# A nanobody against an Endozoicomonas SWIM zinc finger protein

The target was a SWIM zinc finger family protein from an unclassified Endozoicomonas.

Target sequence, possibly a single domain: MHSLNPDLIDLFRAKTAQRGVDYFRRNKVISLELDDETGILSGQVKGSEGRVYLVDIELNPYPDDPAEDAVSGTCTCPIQFNCKHVCALMLRAEKHFGRGSN

Starting nanobody, numbered sequentially along the chain: QVQLVESGGGLVQAGDSLRLSCAASGRTFSILYQGWFRQAPGKERERVASISLFINRTDYADSVKGRFTISRDNAKRTLYLQMNTLKPEDTAVYYCAAKTALNQVYWGQGTQVTVSS

The predicted pose of the binder on its target:
């Protein structure tokens, strides 16, 4: 069973992370793209009632810049930030691009 | 808590190659990003190369692009910097660094690279 990196889970409240894991396991993430120019991860996540939400994840890969969040996610859902849809997309991205993906 | 230890520095001649290593221990699965930095005497520390372990993306400073390659062996928890076609201006103390998802930052102690003309 795939699980989110423990430190990534700590970006989210426990209930949000639990729901994000559920969405990931139920294949609610329906697209994932990496923009090679900007480094932004984008994707579509199914919500309830056939809704589809757009999620963007920005990465700050610079250890010398501690003021910027290492990762931040926005979503078109009413929560807008670090919602279960963001969590689900992060899990999909980690599985697709992360350790062991090659 | 992550510990980083650099190795592989030394004295070489211009045009030579050198490979730096950075062994990571502790909670290394928490690391999303690693990078190499360098600082020459009397200068500010500058970014050399970075790698995102989250999405396997690399980035390089313009001054080293095409000559240096960052890579990671995930099984060994070791970051590498392959430095080809070294120039005297590459002379510096080289540091590896890591950044977690929670903005925790860790630095190694540094390894000296000296390139003689």
């Amino acid at each position: 069973m795939h699980s989110l990196n423990p430190d990534l889970i700590d970006l989210f409240r426990a209930k949000t992370a639990q729901r994000g894991v559920d969405y990931f396991r139920r294949n609610k993430v329906i697209s994932l793209e990496l923009d090679d120019e900007t480094g932004i991860l984008s994707g579509q996540v199914k919500g309830s009632e056939g809704r589809v939400y757009l999620v963007d994840i920005e990465l700050n890969p610079y250890p010398d810049d501690p003021a910027e969040d290492a990762v931040s996610g926005t979503c078109t859902c009413p929560i807008q930030f670090n919602c279960k849809h963001v969590c689900a997309l992060m899990l999909r991205a980690e599985k697709h691009f992360g350790r062991g993906s090659n | 808590q992550v510990q980083l230890v650099e190795s592989g520095g030394g004295l070489v001649q211009a045009g030579d190659s050198l490979r730096l290593s950075c062994a990571a221990s502790g909670r290394t699965f928490s690391i999303l990003y690693q990078g190499w930095f360098r600082q020459a005497p009397g200068k500010e520390r500058e970014r050399v190369a970075s790698i995102s372990l989250f999405i396997n993306r690399t980035d390089y400073a313009d001054s080293v692009k095409g000559r240096f390659t960052i890579s990671r062996d995930n099984a060994k928890r070791t970051l590498y910097l392959q430095m080809n076609t070294l120039k005297p201006e590459d002379t510096a103390v080289y540091y590896c660094a890591a950044k977690t998802a929670l903005n925790q930052v860790y630095w190694g102690q540094g390894t000296q690279v000296t390139v003689s003309s």

Every structure and every effect on binding described here was predicted by computation, and none was measured.

## CDR3 and the helix around target D7

Step 1 made T100→A + L102→V in the starting design, the initial running best. The binder's T100 had grazed target D7 and A70, while L102 rested on D7. Modelling placed the variant below the running best. No reliable pose emerged, so contacts could not explain the loss, although shortening both side chains may have removed support from CDR3.

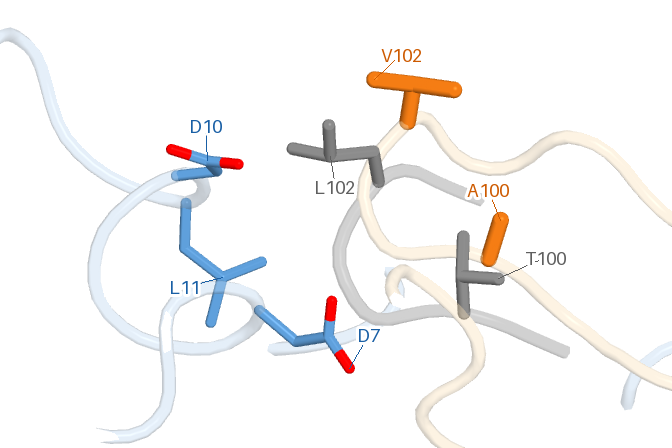
L102→V + T100→A beside target D7, D10 and L11, with old side chains gray, new ones orange and target residues blue. Dashes in these pictures mark polar contacts in a single prediction; a bond that most other predictions lack is treated as absent in the text.

Step 2 tried R57→K + T100→S + L102→F, changing the same CDR3 pair and a CDR2 arginine that had hydrogen-bonded to the backbone of target D36 and lain against G39. Predicted affinity decreased sharply relative to the running best. The complex could not be placed with confidence, and no single replacement could be blamed.

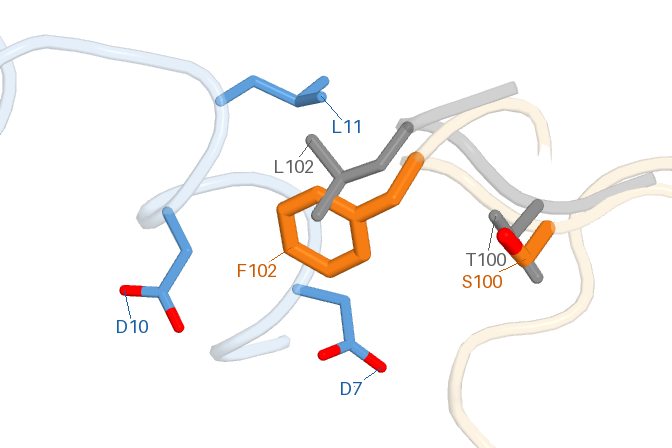
L102→F + T100→S near target D7, D10 and L11.

## Along the target's P61–A70 loop

Step 3 combined Y33→G + F54→I + N56→T. The binder's Y33 had covered target N60, P61 and A70, bonding to the A70 backbone. F54 had lain among target L8, L41, L59, M90, A93 and E94, and N56 had skimmed the region around target F97. The prediction showed little change from the running best, which was retained. G33 hardly reached the target and I54 kept only L59 and M90, but binder S52 and K99 gained contact with target P61. Such rearrangements may have offset the loss of both rings.

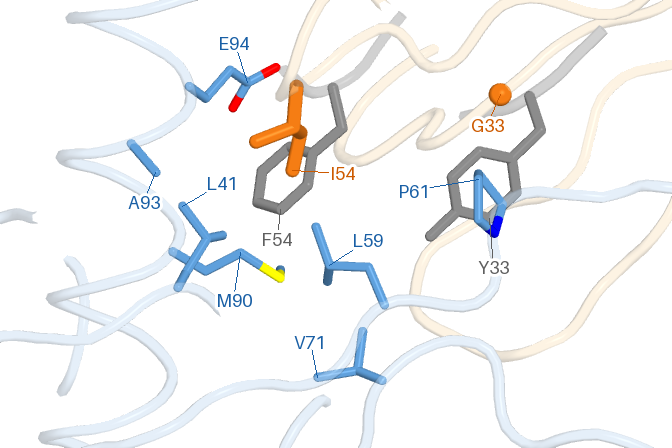
F54→I + Y33→G with target L59, P61, V71, M90 and E94.

Step 4 introduced Y33→S + S52→F + K99→R. Y33 again gave up its place on the target loop, and S52 had no stable partner. K99 had bonded to the backbone of target Y62 and D65 while touching P63 and A70. Against the target, this variant was predicted to perform better, and it became the running best.

In a shifted pose, S33 touched target P61, and F52 spread across L59, N60, P61, A70 and V71. The binder's R99 added hydrogen bonds to the backbone of target E68 and D69. The small serine plausibly made room for a ring on this largely nonpolar patch, while arginine's branched set of donors suited the loop's carbonyls. Their separate contributions were not resolved.

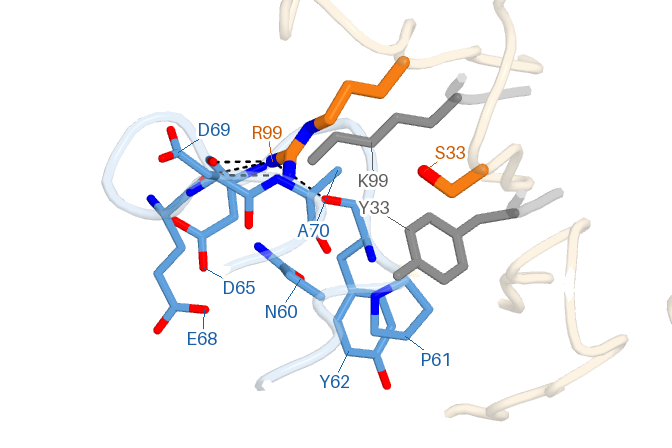
K99→R + Y33→S along target P61, Y62, D65, E68, D69 and A70.

Step 5 made F29→R + Q34→F + A101→V. By then F29 had no lasting contact, Q34 just reached target P61 and P63, and A101 brushed target D7 and L11. In this binder, the replacements greatly reduced predicted binding. No dependable pose was found. All three introduced long or bulky side chains, so crowding was one possible cause.

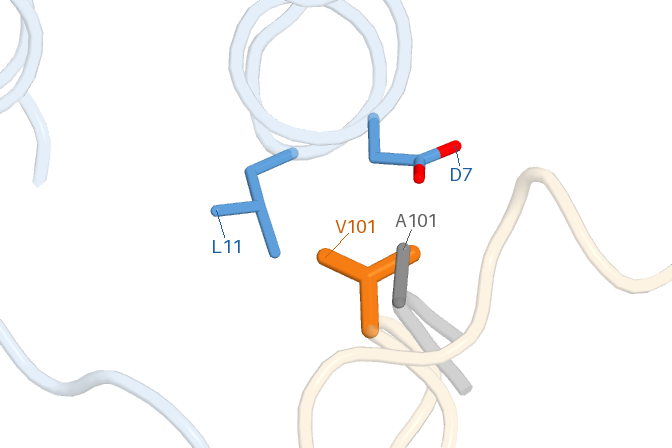
A101→V near target D7 and L11, with the variant laid onto the earlier design's pose.

## CDR2 and the target's D36–G39 turn

Step 6 tested R57→Y + D59→R. R57 still met the target's D36 backbone and G39, and D59 leaned on target Y62. The variant's computed affinity rose above that of the running best, and both replacements were carried forward. Y57 lay across target D36, G39 and P61 and bonded to the G39 backbone, while R59 kept Y62 and bonded to the backbone of target E37. Tyrosine probably suited the turn by offering both a flat face and a hydroxyl. Exchanging a negative charge for a positive one may also have helped beside this acidic stretch.

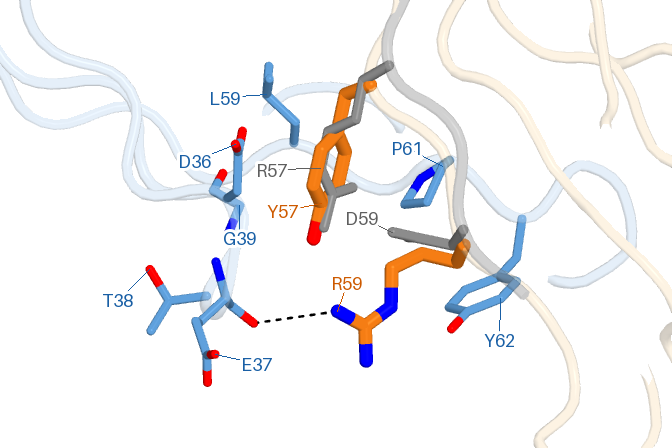
R57→Y + D59→R with target D36, E37, G39, P61 and Y62.

Step 7 made S50→T + R59→L + N103→A. S50 had sat against target P61 and Y62, R59 had engaged E37 and Y62, and N103 had touched target P66 and bonded to its backbone. The calculation put the variant far below the running best. It yielded no trustworthy pose, but leucine and alanine lack side-chain hydrogen-bond donors, which may have cost those polar links.

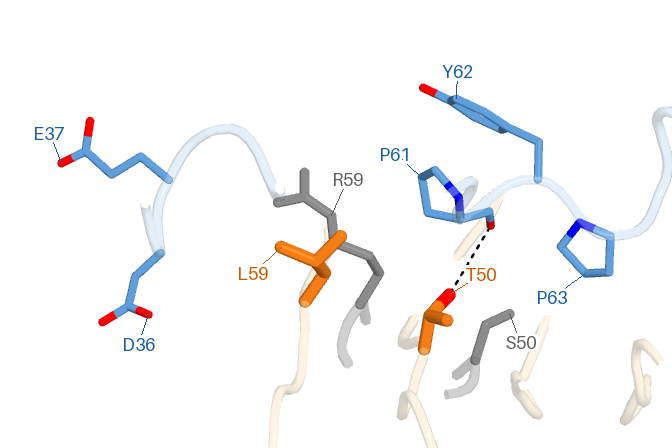
R59→L + S50→T beside target E37, P61, Y62 and P63.

Step 8 paired F54→D + Y57→L. F54 had by then moved onto target N5, D7 and L8, and Y57 spanned the turn and target P61. Modelled affinity fell steeply relative to the running best. The binding geometry was uncertain. An aspartate near target D7 could have been repelled, and leucine could not reproduce the tyrosine's hydroxyl.

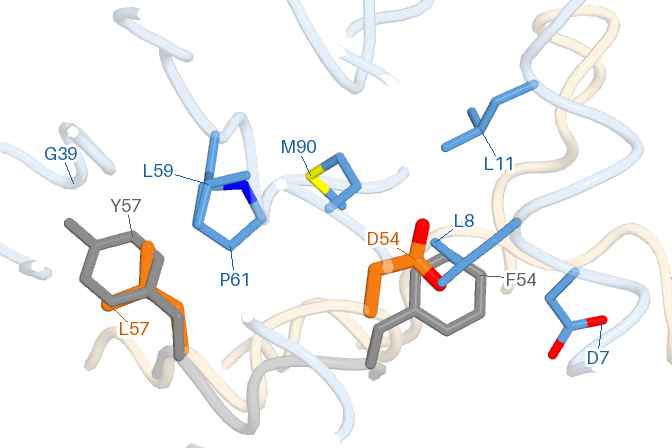
F54→D + Y57→L laid onto the earlier design's pose, with target D7, L8, G39, L59 and P61.

Step 9 brought L32→D + F52→K + Y57→H. L32 had touched target L11 and A70, F52 had covered target L59, P61, A70, V71 and M90, and Y57 had held the turn. The result was a predicted regression from the running best. D32 lost L11, and H57 bonded to target D36 but left G39 and P61. K52 bonded to the backbone of target N60 and A70, yet packed only against P61. The new hydrogen bonds apparently did not repay the lost nonpolar contact.

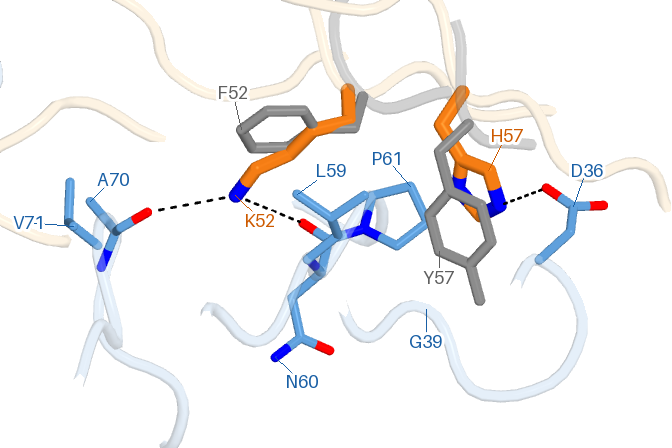
F52→K + Y57→H with target D36, G39, N60, P61 and A70.

Step 10 made Y57→M + R99→G. Y57 had bonded to target G39, and the binder's R99 had run along target P63, D69 and A70, bonding to the D65 and E68 backbone. In the model, the variant performed far worse than the running best. M57 touched target G39 and L59 without a hydrogen bond, G99 merely grazed Y62, and binder S30 let go of target D7. Losing backbone anchors at both sites probably loosened the interface.

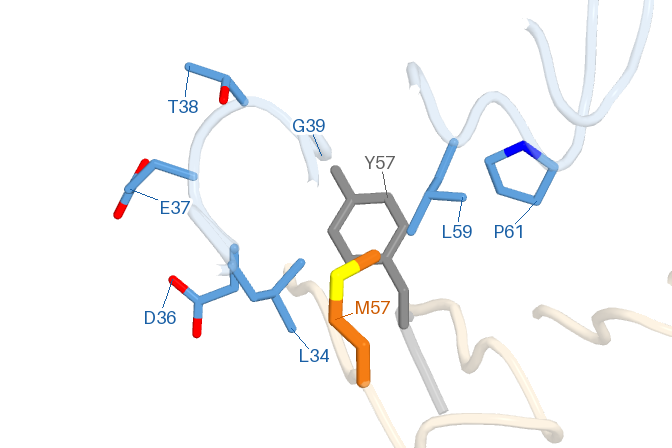
Y57→M beside target L34, D36, G39, L59 and P61.

Step 11 tried S30→A + F54→W + R59→W. S30 had hydrogen-bonded to target D7, F54 had touched N5, D7 and L8, and R59 had engaged E37 and Y62. Together the replacements reduced predicted binding. The pose moved, and W54 reached target L8, L59, M90 and E94. However, A30 touched D7 without bonding and W59 found no stable partner, losses that may have outweighed the larger ring's packing.

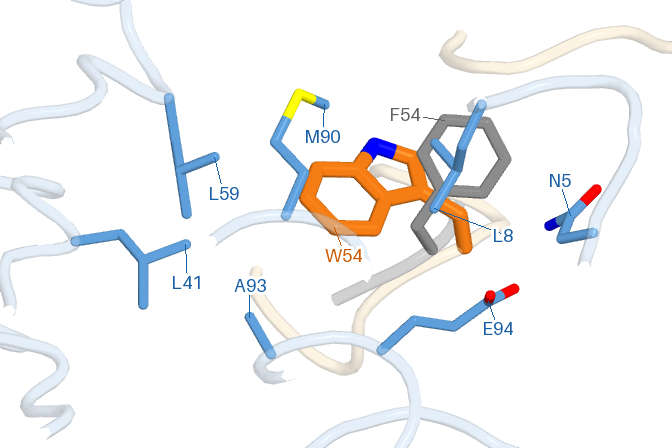
F54→W among target L8, L59, M90, A93 and E94.

## CDR1 and its neighbours

Step 12 made L32→F + S50→Q. L32 had rested on target L11 and A70, and S50 on target P61 and Y62. The variant's expected affinity sank far below that of the running best. No convincing pose was available to explain this, though either larger side chain might have overfilled its space.

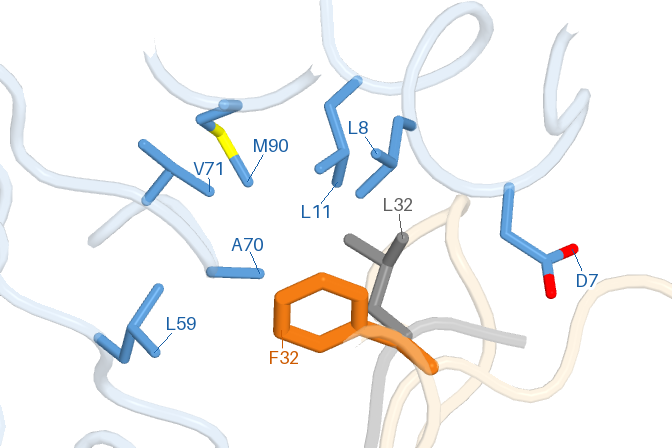
L32→F near target D7, L8, L11, A70 and V71.

Step 13 tested S33→Y + Q34→M, restoring the original tyrosine. S33 had touched target P61, and Q34 had lightly met P61 and P63. Modelling ranked the variant below the running best. Y33 packed against both prolines and bonded to the P61 backbone, but M34 had no steady partner, the pose changed and binder S30 lost target D7. With F52 now present, a second ring may have competed for the same surface.

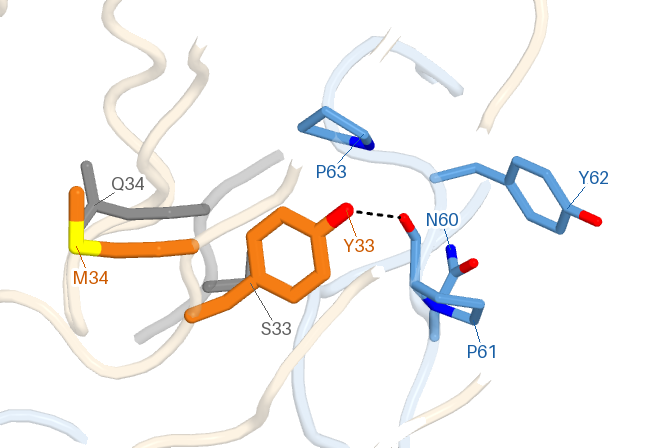
S33→Y + Q34→M along target N60, P61, Y62 and P63.

Step 14 combined G35→K + N56→I. Both old residues had made only glancing contact, G35 with target P63 and N56 with target F97. Predicted affinity dropped greatly relative to the running best. The pose was unresolved, leaving the cause open. Lysine may not have fitted where glycine had needed no room for a side chain.

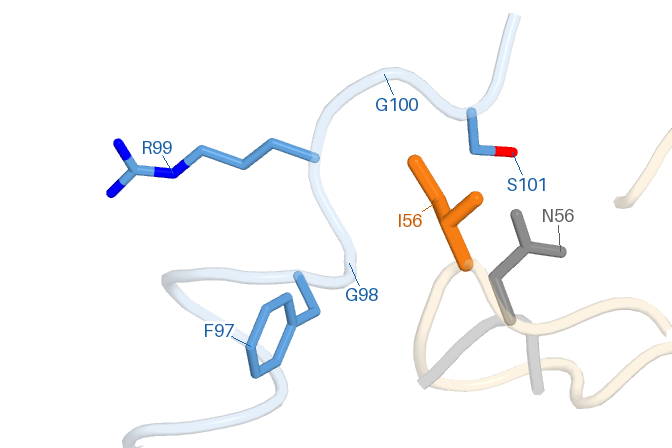
N56→I beside target F97, G98 and R99.

## CDR2 and the target's M90–F97 helix

Step 15 introduced F29→L + F54→M + I55→V. F29 had lacked a regular partner, F54 had lain on target N5, D7 and L8, and I55 on target L59, A93, E94 and F97. The prediction was a large improvement, and the variant became the running best.

M54 settled on target M90 and E94 and V55 on A93, while L29 still made no stable contact. The binder's N56 gained a hydrogen bond to the backbone of target F97, and its R99 and L102 reached target P66 and D10, respectively. A flexible methionine beside a smaller valine may have let CDR2 seat better on the helix, although an indirect effect of L29 could not be excluded.

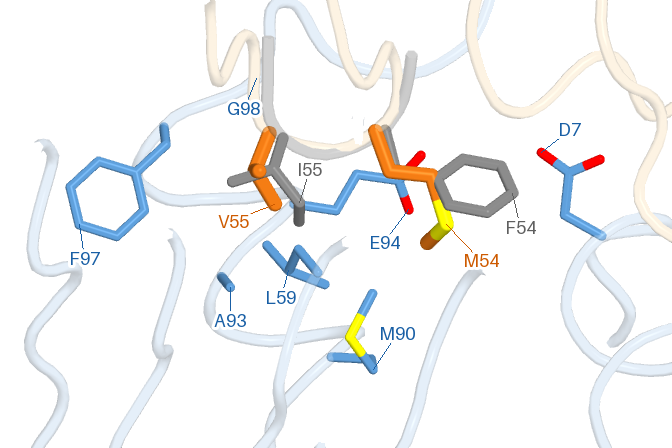
F54→M + I55→V with target M90, A93, E94 and F97.

Step 16 made N56→D + V105→T. N56 had held that new bond to target F97, and V105 had packed against target P66. In this binder, the pair strongly reduced computed binding. D56 only brushed F97, T105 left P66, and framework F37 lost target P63 and D64. Aspartate lacks the amide that lets asparagine donate to a carbonyl, which offered one explanation. Threonine's greater polarity beside a proline offered another.

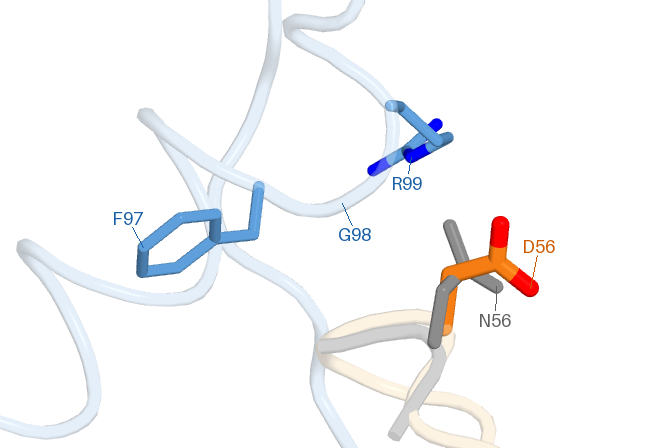
N56→D near target F97, G98 and R99.

## The surface around target P61 and P63

Step 17 tried F52→N + A101→G. F52 had covered target L59, P61, A70 and V71, and A101 had touched target D10. The variant's predicted affinity fell far beneath that of the running best. N52 retained only P61, G101 scarcely reached target D7, and binder R59 lost its bond to target E37. A small amide was probably a poor substitute for the ring on this nonpolar patch.

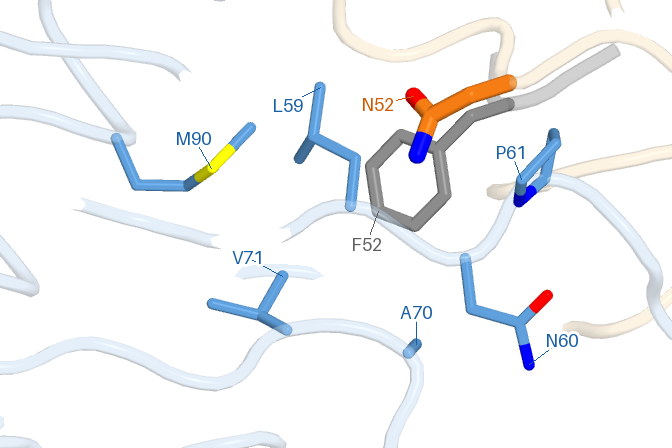
F52→N with target L59, P61, A70 and V71.

Step 18 made G35→A + V55→I + R99→K. G35 had grazed target P63 and V55 had touched A93. The binder's R99 had lain along target P63, P66 and A70, bonding to the D65 and E68 backbone. The calculation placed the variant far below the running best. A35 and I55 gained contacts, and K99 kept those bonds but lost P66. Elsewhere, binder F52 left target P61 and N56 lost its bond to target F97. Added bulk may have disturbed the fit, though the contacts did not clearly account for so large a fall.

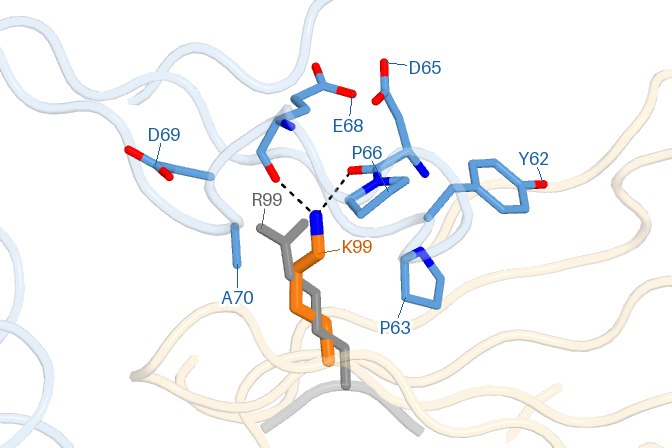
Binder R99→K along target P63, D65, P66, E68 and A70.

Step 19 combined L32→F + S50→H + F52→L. L32 had touched target D7 and L11, S50 had met P61 and Y62, and F52 had covered its nonpolar patch. Modelled affinity decreased sharply relative to the running best. F32 moved to target A70, H50 kept the serine's partners, and L52 held target L59 and P61 but missed A70 and V71. The bond from binder N56 to target F97 again disappeared. Leucine's shorter reach probably contributed, perhaps alongside crowding from the new rings.

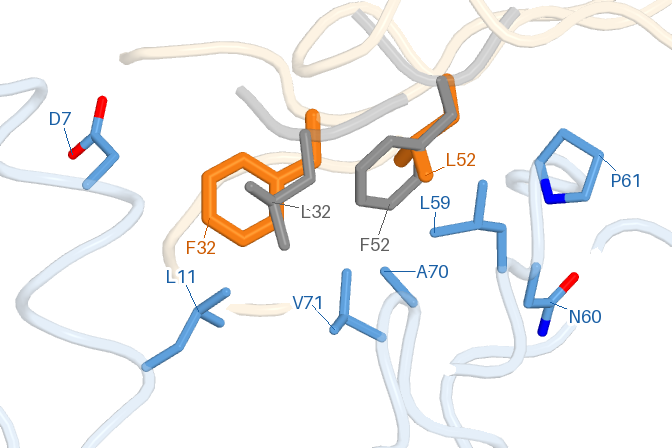
F52→L + L32→F with target D7, L11, L59, P61, A70 and V71.

## The interface as a whole

The best design overall came from step 15 and was predicted to bind far better than the start. It carried F29→L + Y33→S + S52→F + F54→M + I55→V + R57→Y + D59→R + K99→R.

Final sequence: QVQLVESGGGLVQAGDSLRLSCAASGRTLSILSQGWFRQAPGKERERVASIFLMVNYTRYADSVKGRFTISRDNAKRTLYLQMNTLKPEDTAVYYCAARTALNQVYWGQGTQVTVSS

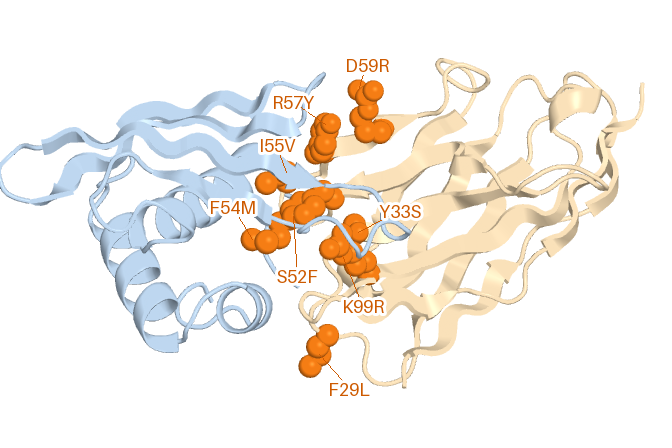
The whole final complex, with the target pale blue, the binder pale orange and side chains that differ from the start as orange spheres.

Because every step changed several residues, preferences at single positions remained inferences. At the centre, the predictions favored phenylalanine at binder position 52, covering target L59, P61, A70 and V71, with small serines at 33 and 50. Around it they favored side chains that could donate hydrogen bonds to the target's backbone: Y57 to G39, R59 to E37, R99 to D65 and E68, N56 to F97, and N103 to P66. Against the target's M90–F97 helix they favored the moderately sized, nonpolar M54 and V55. The framework's F37, R47 and W107 met the target's Y62–D64 stretch, including a salt bridge from R47 to D64, but were never varied.

The predictions disfavored combinations that put acidic residues at binder positions 32, 54 or 56, enlarged 32, 35 or 50, or replaced F52, Y57, R59 or R99. Overall, they favored a binder that covered the nonpolar patch without crowding it and met the acidic loops with arginines reaching to their backbone.